The target is a HutD family protein: MIRYLPASARVPQPWKNGGGVTREIAVSPPGASMTDFDWRISMATVDIAGPFSAFEGIDRHLTVLEGYLHLTVDGYAHPLQAEQGLAFAGDVPAQGEPLGGPVTDLNVMTQRGRFMATVTVVAPQARLTPFAGATVLLACAPTVVCSHKFNIYDALWLDDWPTDGAVNGAGKLIRIDILSV

The starting minibinder is: MTKKEFFDVLRELFKILDQLQAEYEKKHGKISPEERKKLVYYIVEQQEKGKTIEEIKKLLEKIFKK

Co-folded model of the target and the binder:
């Protein structure tokens, strides 16, 4: 199955502290809550320095899409700029400090021991290697993916690969592969 | 240059931007978030070209002085 996930359809969820907004890109199973998902992909804007929510038994991968984020995980600093990311345990203390202005980041959360995620940057006009698990492709610039025209931050969710399996645009993508383990 | 050193330089440059912006805004009203974003990217671009903190400060002073 191939699902088109337009950025325009996402519902903004402002943070309680007013320091940011989260938008869900995809969740499995569809309609799963924050307490019963298998895996979840979201995009957030971080406006103010502060702690990130902790999620028991969740592994997390954060990738910066825009801006400069000083991320601290379990007391260790990880400076991240666009296209850089970090995998970390979602149940340890973490906090983020945007530098110079707001940060946009991508978050992939998986149930530890049940799912694993990899997050990679795909160059323009790359060939996409099919994957046996779920794949989500996120456009970082206007592009064409598997014959679909994508605006910035539109996404495509692939459970079955089309026969051509190609990126046919000039735009850059983030590829998220999720495998049941 | 390490990632830590790079971010330390950015912190200092963004503090300089904050100071110059605040002085400008006392006279001219607030700049938009989009105008600030352009200045942030300009600073990083100049730093990546190898300009020093002092060189970039002088460039920013020119931009804010009219």
């Amino acid at each position: 199955m191939i699902r088109y996930l337009p950025a325009s359809a996402r519902v903004p969820q402002p943070w309680k502290n007013g320091g940011g907004v989260t938008r869900e890109i995809a969740v499995s199973p569809p309609g799963a809550s924050m307490t019963d998902f298998d895996w979840r992909i979201s995009m957030a804007t971080v406006d103010i320095a502060g702690p990130f929510s902790a999620f028991e038994g969740i592994d997390r991968h954060l990738t910066v899409l825009e801006g400069y984020l000083h991320l601290t995980v379990d007391g260790y600093a990880h400076p991240l700029q666009a296209e850089q990311g970090l995998a970390f345990a979602g149940d340890v203390p973490a906090q983020g400090e945007p530098l110079g202005g707001p940060v946009t980041d991508l978050n992939v959360m998986t149930q530890r021991g049940r799912f694993m995620a990899t997050v990679t940057v795909v160059a323009p006009q790359a060939r996409l290697t099919p994957f046996a698990g779920a794949t989500v492709l996120l456009a970082c610039a206007p592009t064409v993916v598997c014959s679909h025209k994508f605006n910035i931050y539109d996404a495509l969710w692939l459970d079955d690969w089309p026969t051509d399996g190609a990126v046919n645009g000039a735009g850059k993508l983030i590829r998220i592969d999720i495998l049941s383990v | 240059m390490t990632k830590k050193e790079f971010f330390d330089v950015l912190r200092e440059l963004f503090k300089i931007l904050d100071q110059l912006q605040a002085e400008y805004e006392k006279k001219h009203g607030k700049i938009s978030p989009e105008e600030r974003k352009k200045l942030v990217y300009y600073i990083v671009e100049q730093q990546e070209k190898g300009k020093t903190i002092e060189e970039i400060k002088k460039l920013l002073e020119k931009i804010f002085k009219k």

Every structure here is predicted, and every judgment about binding comes from scoring a computed interface rather than from an experiment.

What happens when the binder's first helix takes the changes F7Y and L10Q? The modelled interaction gets far weaker. In the starting design, F7 nestles among target residues Y68, L69, H70, P79, L80 and L99, while L10 rests on the target's Y68. The variant cannot be placed reliably. Both changes bring polar groups to a largely hydrophobic patch, where burying them is probably costly. The starting design remains the template, the best design so far and the basis for the next round.

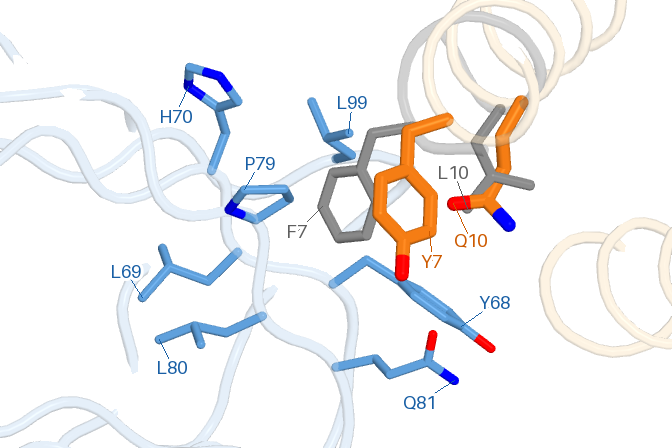
F7Y and L10Q beside target Y68, H70, P79 and L99, with old side chains gray, new ones orange and target residues blue. In every panel, a dashed line is a polar contact in that particular model; only those that persist from model to model count as bonds in the text.

How does the binder fare with E48Q in helix 2 and E55Q in helix 3? It is superior by the score, and both changes enter the template. E48 only grazes the target's Q81, E55 has no regular partner, and neither glutamine makes a lasting contact in this model. Removing negative charge might help, but the contacts do not explain the gain.

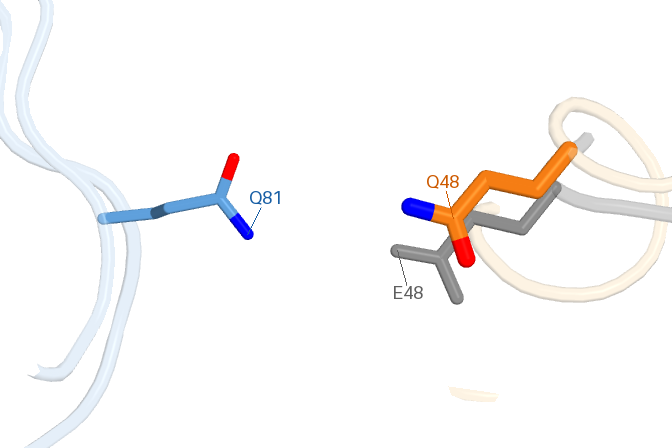
E48Q next to target Q81.

What follows from K4Q in helix 1 together with V44G in helix 2? The modelled interaction strengthens, and both are carried forward. Where K4 merely brushes the target's P79, Q4 lies against it and hydrogen-bonds to target H70. G44 gives up most of the valine's contact with target Y68, but the binder's F14 and V40 now reach that ring. The new hydrogen bond, extra room for the tyrosine, or both could be responsible.

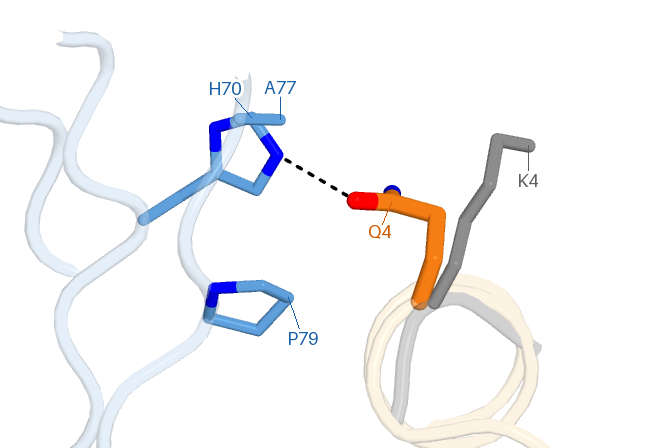
K4Q with target H70, A77 and P79.

Do E12I in helix 1 and K57E in helix 3 make a difference? They leave the design far inferior by the score and are discarded. Neither original residue touches the target consistently, yet the variant has no dependable binding position. The contacts offer no explanation, though an effect on the binder's own fold or charge distribution is possible.

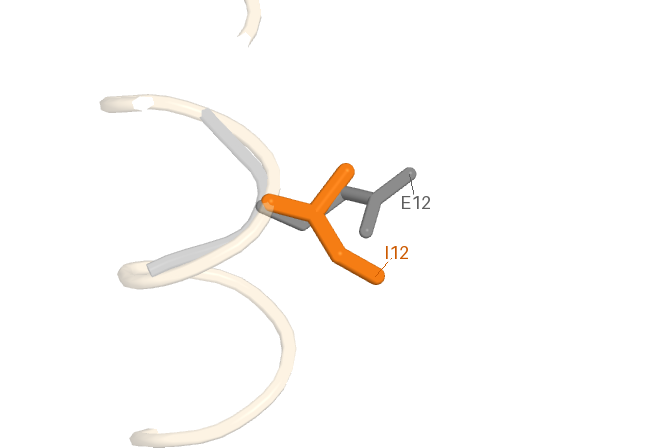
E12I, with no target residue near enough to be drawn.

And I56V in helix 3, paired with K66N at the binder's end? The modelled interaction is essentially unchanged, so the template stays. Neither position engages the target before or after, which fits the small effect of trimming a hydrophobic side chain and removing a terminal lysine's charge.

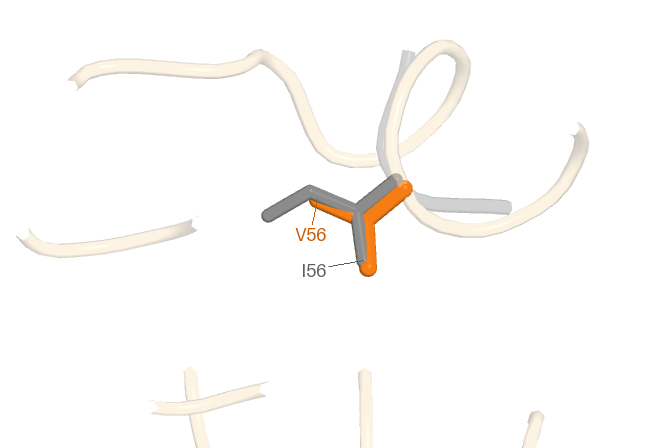
I56V, with no target residue within drawing range.

What comes of making F7E, R11K and F14L together along helix 1? This round is far inferior by the score. In the template, F7 fills the hydrophobic patch, R11 forms a salt bridge with target E97 and leans on L99, and F14 covers target Y68, L99 and G100. No trustworthy complex emerges for the variant. Burying glutamate in place of a phenyl ring is a likely penalty, although the shorter lysine and smaller leucine may contribute.

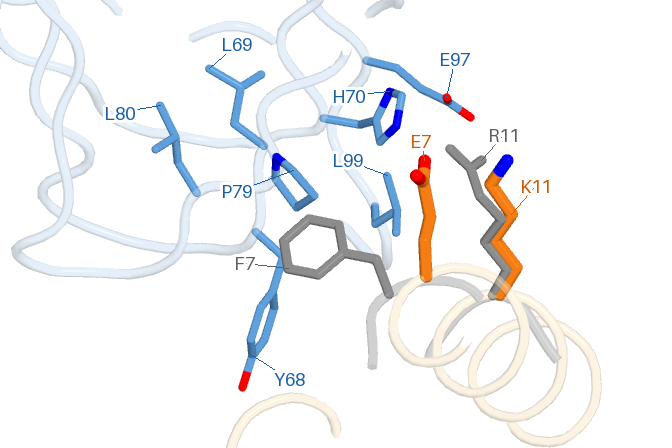
F7E and R11K near target Y68, H70, P79, E97 and L99.

How do F14W in helix 1 and Y41T in helix 2 affect the prediction? They greatly weaken the modelled interaction. The template's F14 lies on the target loops bearing Y68 and L99, while its Y41 touches target G67 and hydrogen-bonds to that residue's backbone. The variant's placement is uncertain. Tryptophan may be too bulky and threonine too short to reach the backbone, but this round cannot separate the two.

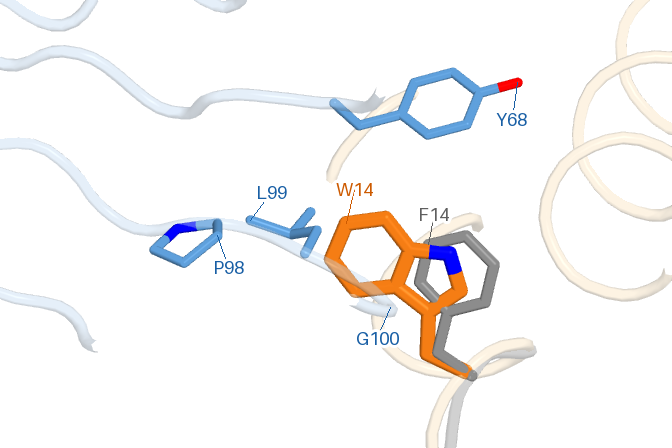
F14W alongside target Y68, P98, L99 and G100.

Where do F7V and Q48H leave the design? It ends up far inferior by the score. V7 still meets target H70 and P79 but loses Y68, L69, L80 and L99, and H48 lacks the glutamine's faint contact with target Q81. Nearby contacts rearrange: the binder's Q4 lets go of target H70 and P79, its R11 leaves L99 and hydrogen-bonds to H70, and its F6 and L10 pick up P79 and L99, respectively. These substitutes apparently cannot make up for the missing ring.

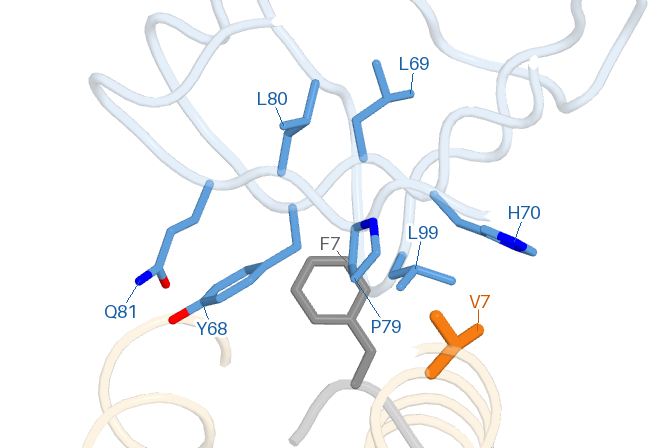
F7V among target Y68, L69, H70, P79, L80 and L99.

What is the effect of K3P, Q47V and I56V, one in each helix? The modelled interaction gets stronger, and all three join the template. P3 rests against target P79 as the lysine does, positions 47 and 56 still have no steady target partner, and the binder's F6 gains contact with target Y68. Proline is often tolerated in a helix's first turn and might steady this end. I56V made no evident difference in its earlier pairing, but no single change can be credited here.

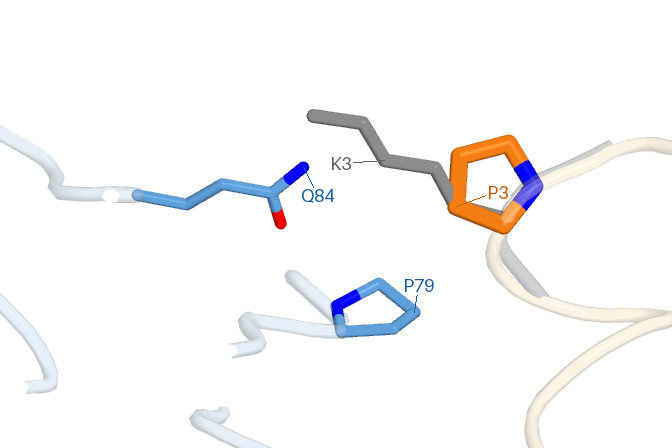
K3P beside target P79 and Q84.

What if F14W is paired with Q48S? By the score, the result is far inferior. W14 touches the same target residues as phenylalanine, Y68, L99 and G100, but the binder's R36 loses its hydrogen bond to the G100 backbone. S48 gives up only a glancing contact with target Q81. The larger indole may disturb the fit around the G100 loop, which would also agree with the earlier F14W round.

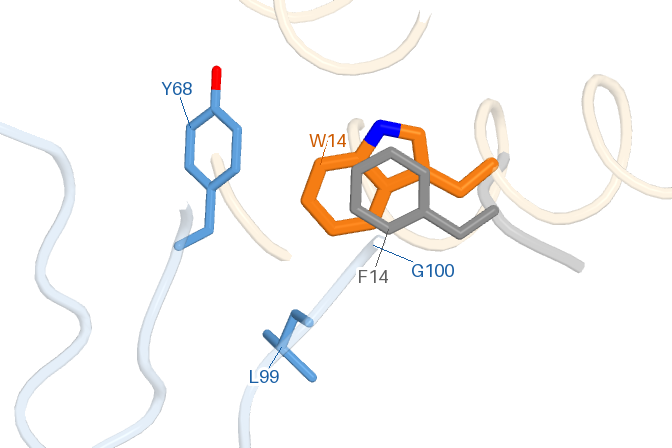
F14W against target Y68, L99 and G100.

How does the binder respond to F7S and R11W? Its modelled interaction becomes much weaker. Serine has little of the surface that F7 spreads across the target's hydrophobic patch, and tryptophan cannot supply R11's charge pairing with target E97. With no reliable arrangement predicted, the new contacts are unknown, but a ring one helical turn along does not appear to replace the ring at position 7.

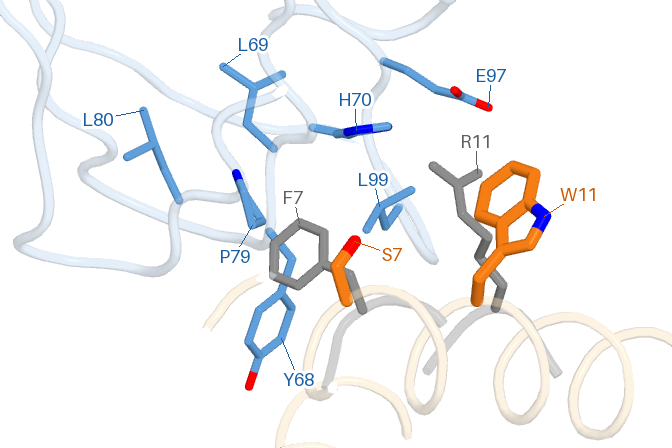
F7S and R11W with target Y68, H70, P79, E97 and L99.

What do Q4Y, F7I and R36G do in combination? They make the design far inferior by the score. The changes remove the side chains that hydrogen-bond to target H70 and the G100 backbone, Q4 and R36, and replace F7's flat ring with a branched group. The variant finds no convincing position. Any of these losses could matter, and glycine may also loosen helix 2.

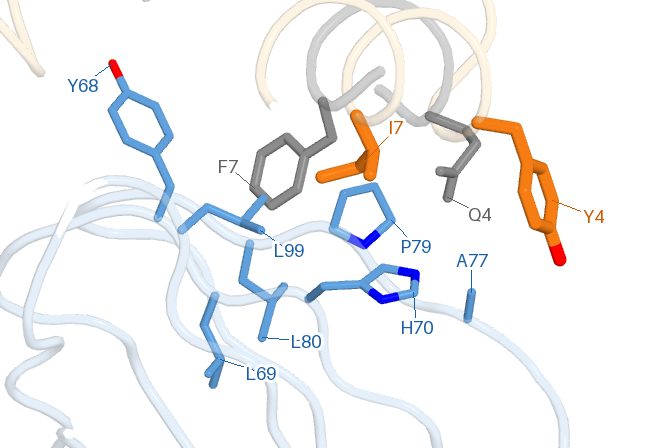
F7I and Q4Y near target Y68, H70, A77, P79 and L99.

How does a round with R11Y and V40L turn out? The modelled interaction weakens sharply, and the binder sits differently on the target. R11's partners, target E97 and L99, give way to another site, where Y11 hydrogen-bonds to the backbones of M1 and D160 and lies against M1, I2 and P162. L40 meets target G165 instead of the valine's Y68 and G100. The move probably reflects a poorer fit at the original site, through the missing salt bridge, the longer leucine or both.

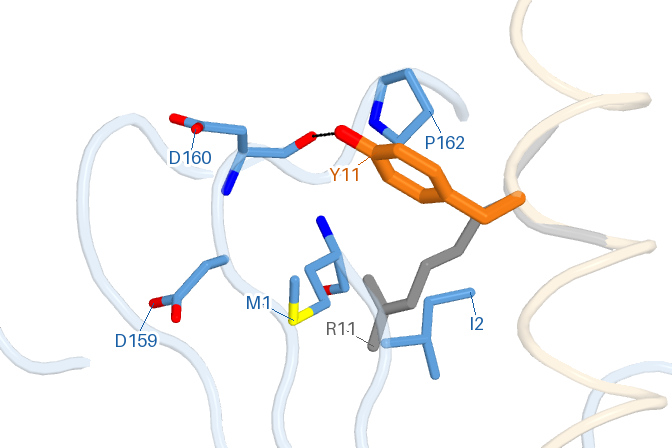
R11Y with target M1, I2, D159, D160 and P162, the old binder overlaid on the new pose.

What about P3L and F7M, both early in helix 1? This pair is far inferior by the score. L3 preserves the contact with target P79. M7 reaches target Y68, P79, L80 and L99 but misses L69 and H70, and the binder's Q4 slips off P79. Flexible methionine seems an incomplete substitute for a rigid ring despite being hydrophobic, though losing the proline may also count.

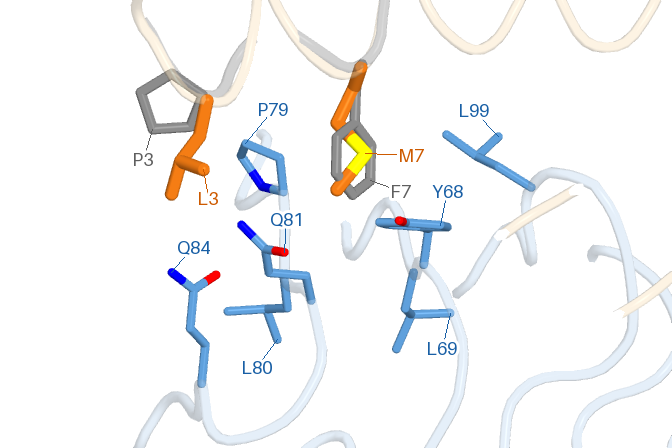
F7M and P3L beside target Y68, L69, P79, L80 and L99.

What results from combining F7V, R11V and F14W? The modelled interaction is much weaker than the template's. The valines replace the ring in the target's hydrophobic patch and the charge facing its E97, while tryptophan adds bulk beside its L99 and G100. The complex is too uncertain for new contacts to be read. F7V and F14W each appear in other inferior designs, but their shares here are unknown.

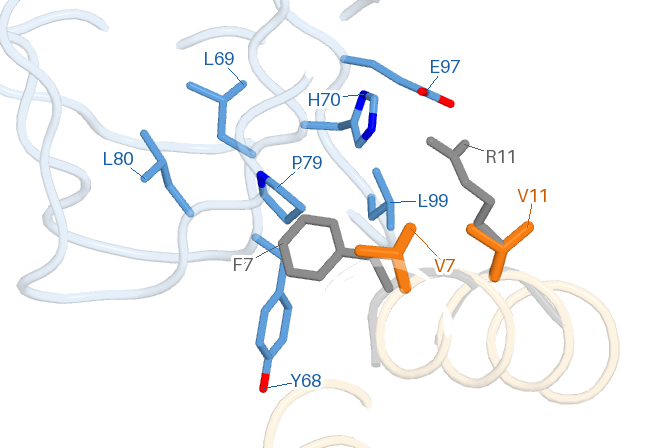
F7V and R11V near target Y68, H70, P79, E97 and L99.

How do two isoleucines, L10I and R11I, compare with the template? They are inferior by the score. I10 keeps the leucine's contact with target Y68, and I11 still leans on target L99, but the salt bridge to E97 disappears and the binder's Q4 no longer rests on target P79. This suggests that arginine does two jobs, and that isoleucine reproduces only the hydrophobic one.

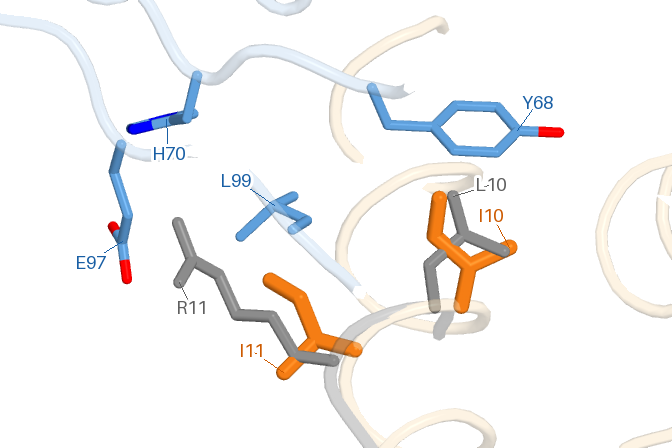
R11I and L10I with target Y68, H70, E97 and L99.

What happens with V40F and Y41I, neighbours in helix 2? The modelled interaction gets weaker. F40 retains target Y68 and G100 and extends to G101 and P102, while the binder's K37 adds packing against its salt-bridge partner, target E66. I41 still touches target Y68 but loses the tyrosine's hydrogen bond to the G67 backbone, and the bond from binder Q4 to target H70 goes too. The added packing seems not to repay the lost hydrogen bonds.

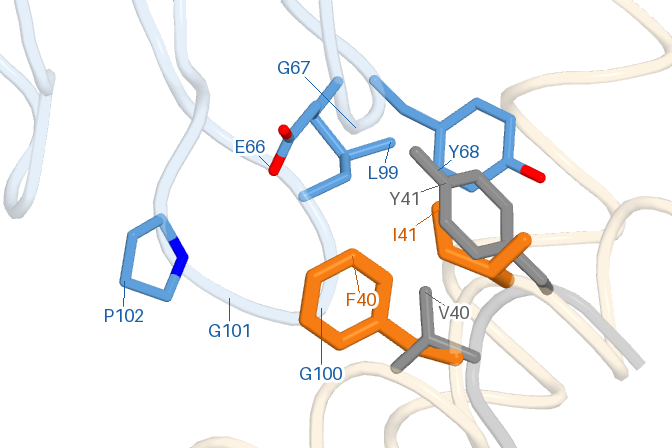
V40F and Y41I beside target E66, G67, Y68 and the stretch from L99 to P102.

How do K37R and G44Y, also in helix 2, perform? They prove far inferior by the score, and the template stands. K37 pairs with target E66 and G44 just skims target Y68, whereas the variant has no credible placement. Arginine keeps the positive charge, so crowding of the target's Y68 by the new tyrosine is the likelier cause, though neither change is tested alone.

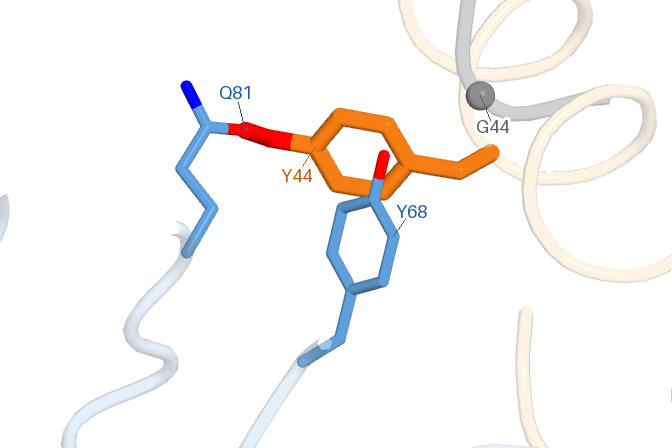
G44Y next to target Y68 and Q81.

The best design overall carries K3P, K4Q, V44G, Q47V, E48Q, E55Q and I56V. It is far superior to the start by the score, and its interface is predicted with confidence.

Its sequence is: MTPQEFFDVLRELFKILDQLQAEYEKKHGKISPEERKKLVYYIGEQVQKGKTIEQVKKLLEKIFKK

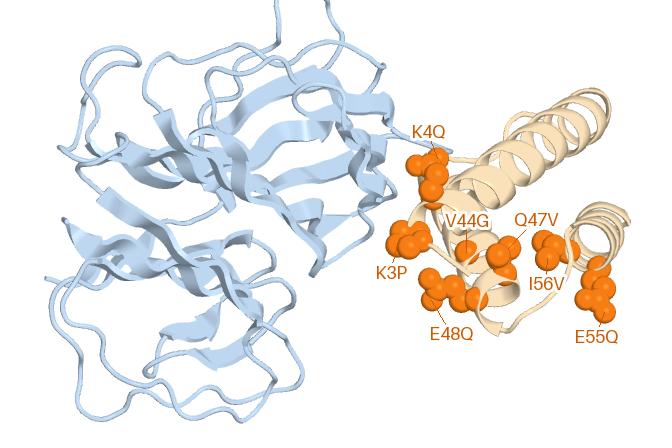
The final complex, with the target pale blue, the binder pale orange and side chains that differ from the start as orange spheres.

The predictions favor a binder that covers the target's Y68, P79 and L99 with closely fitting hydrophobic groups. The binder's F7 is central, supported by P3, F6, L10, F14 and V40. Around them, the favored polar pairs are binder R11 with target E97, K37 with E66, Q4 with H70, and R36 and Y41 with the backbones of G100 and G67, respectively. A very small residue at binder position 44 appears to leave useful room for the target's Y68.

Since the changes come in groups, these preferences are inferences. Within that limit, the predictions favor keeping phenylalanine at binder positions 7 and 14, and avoiding polar or non-aromatic replacements at 7, tryptophan at 14, loss of arginine at 11, extra bulk at 40 or 44, and changes that sacrifice the surrounding hydrogen bonds.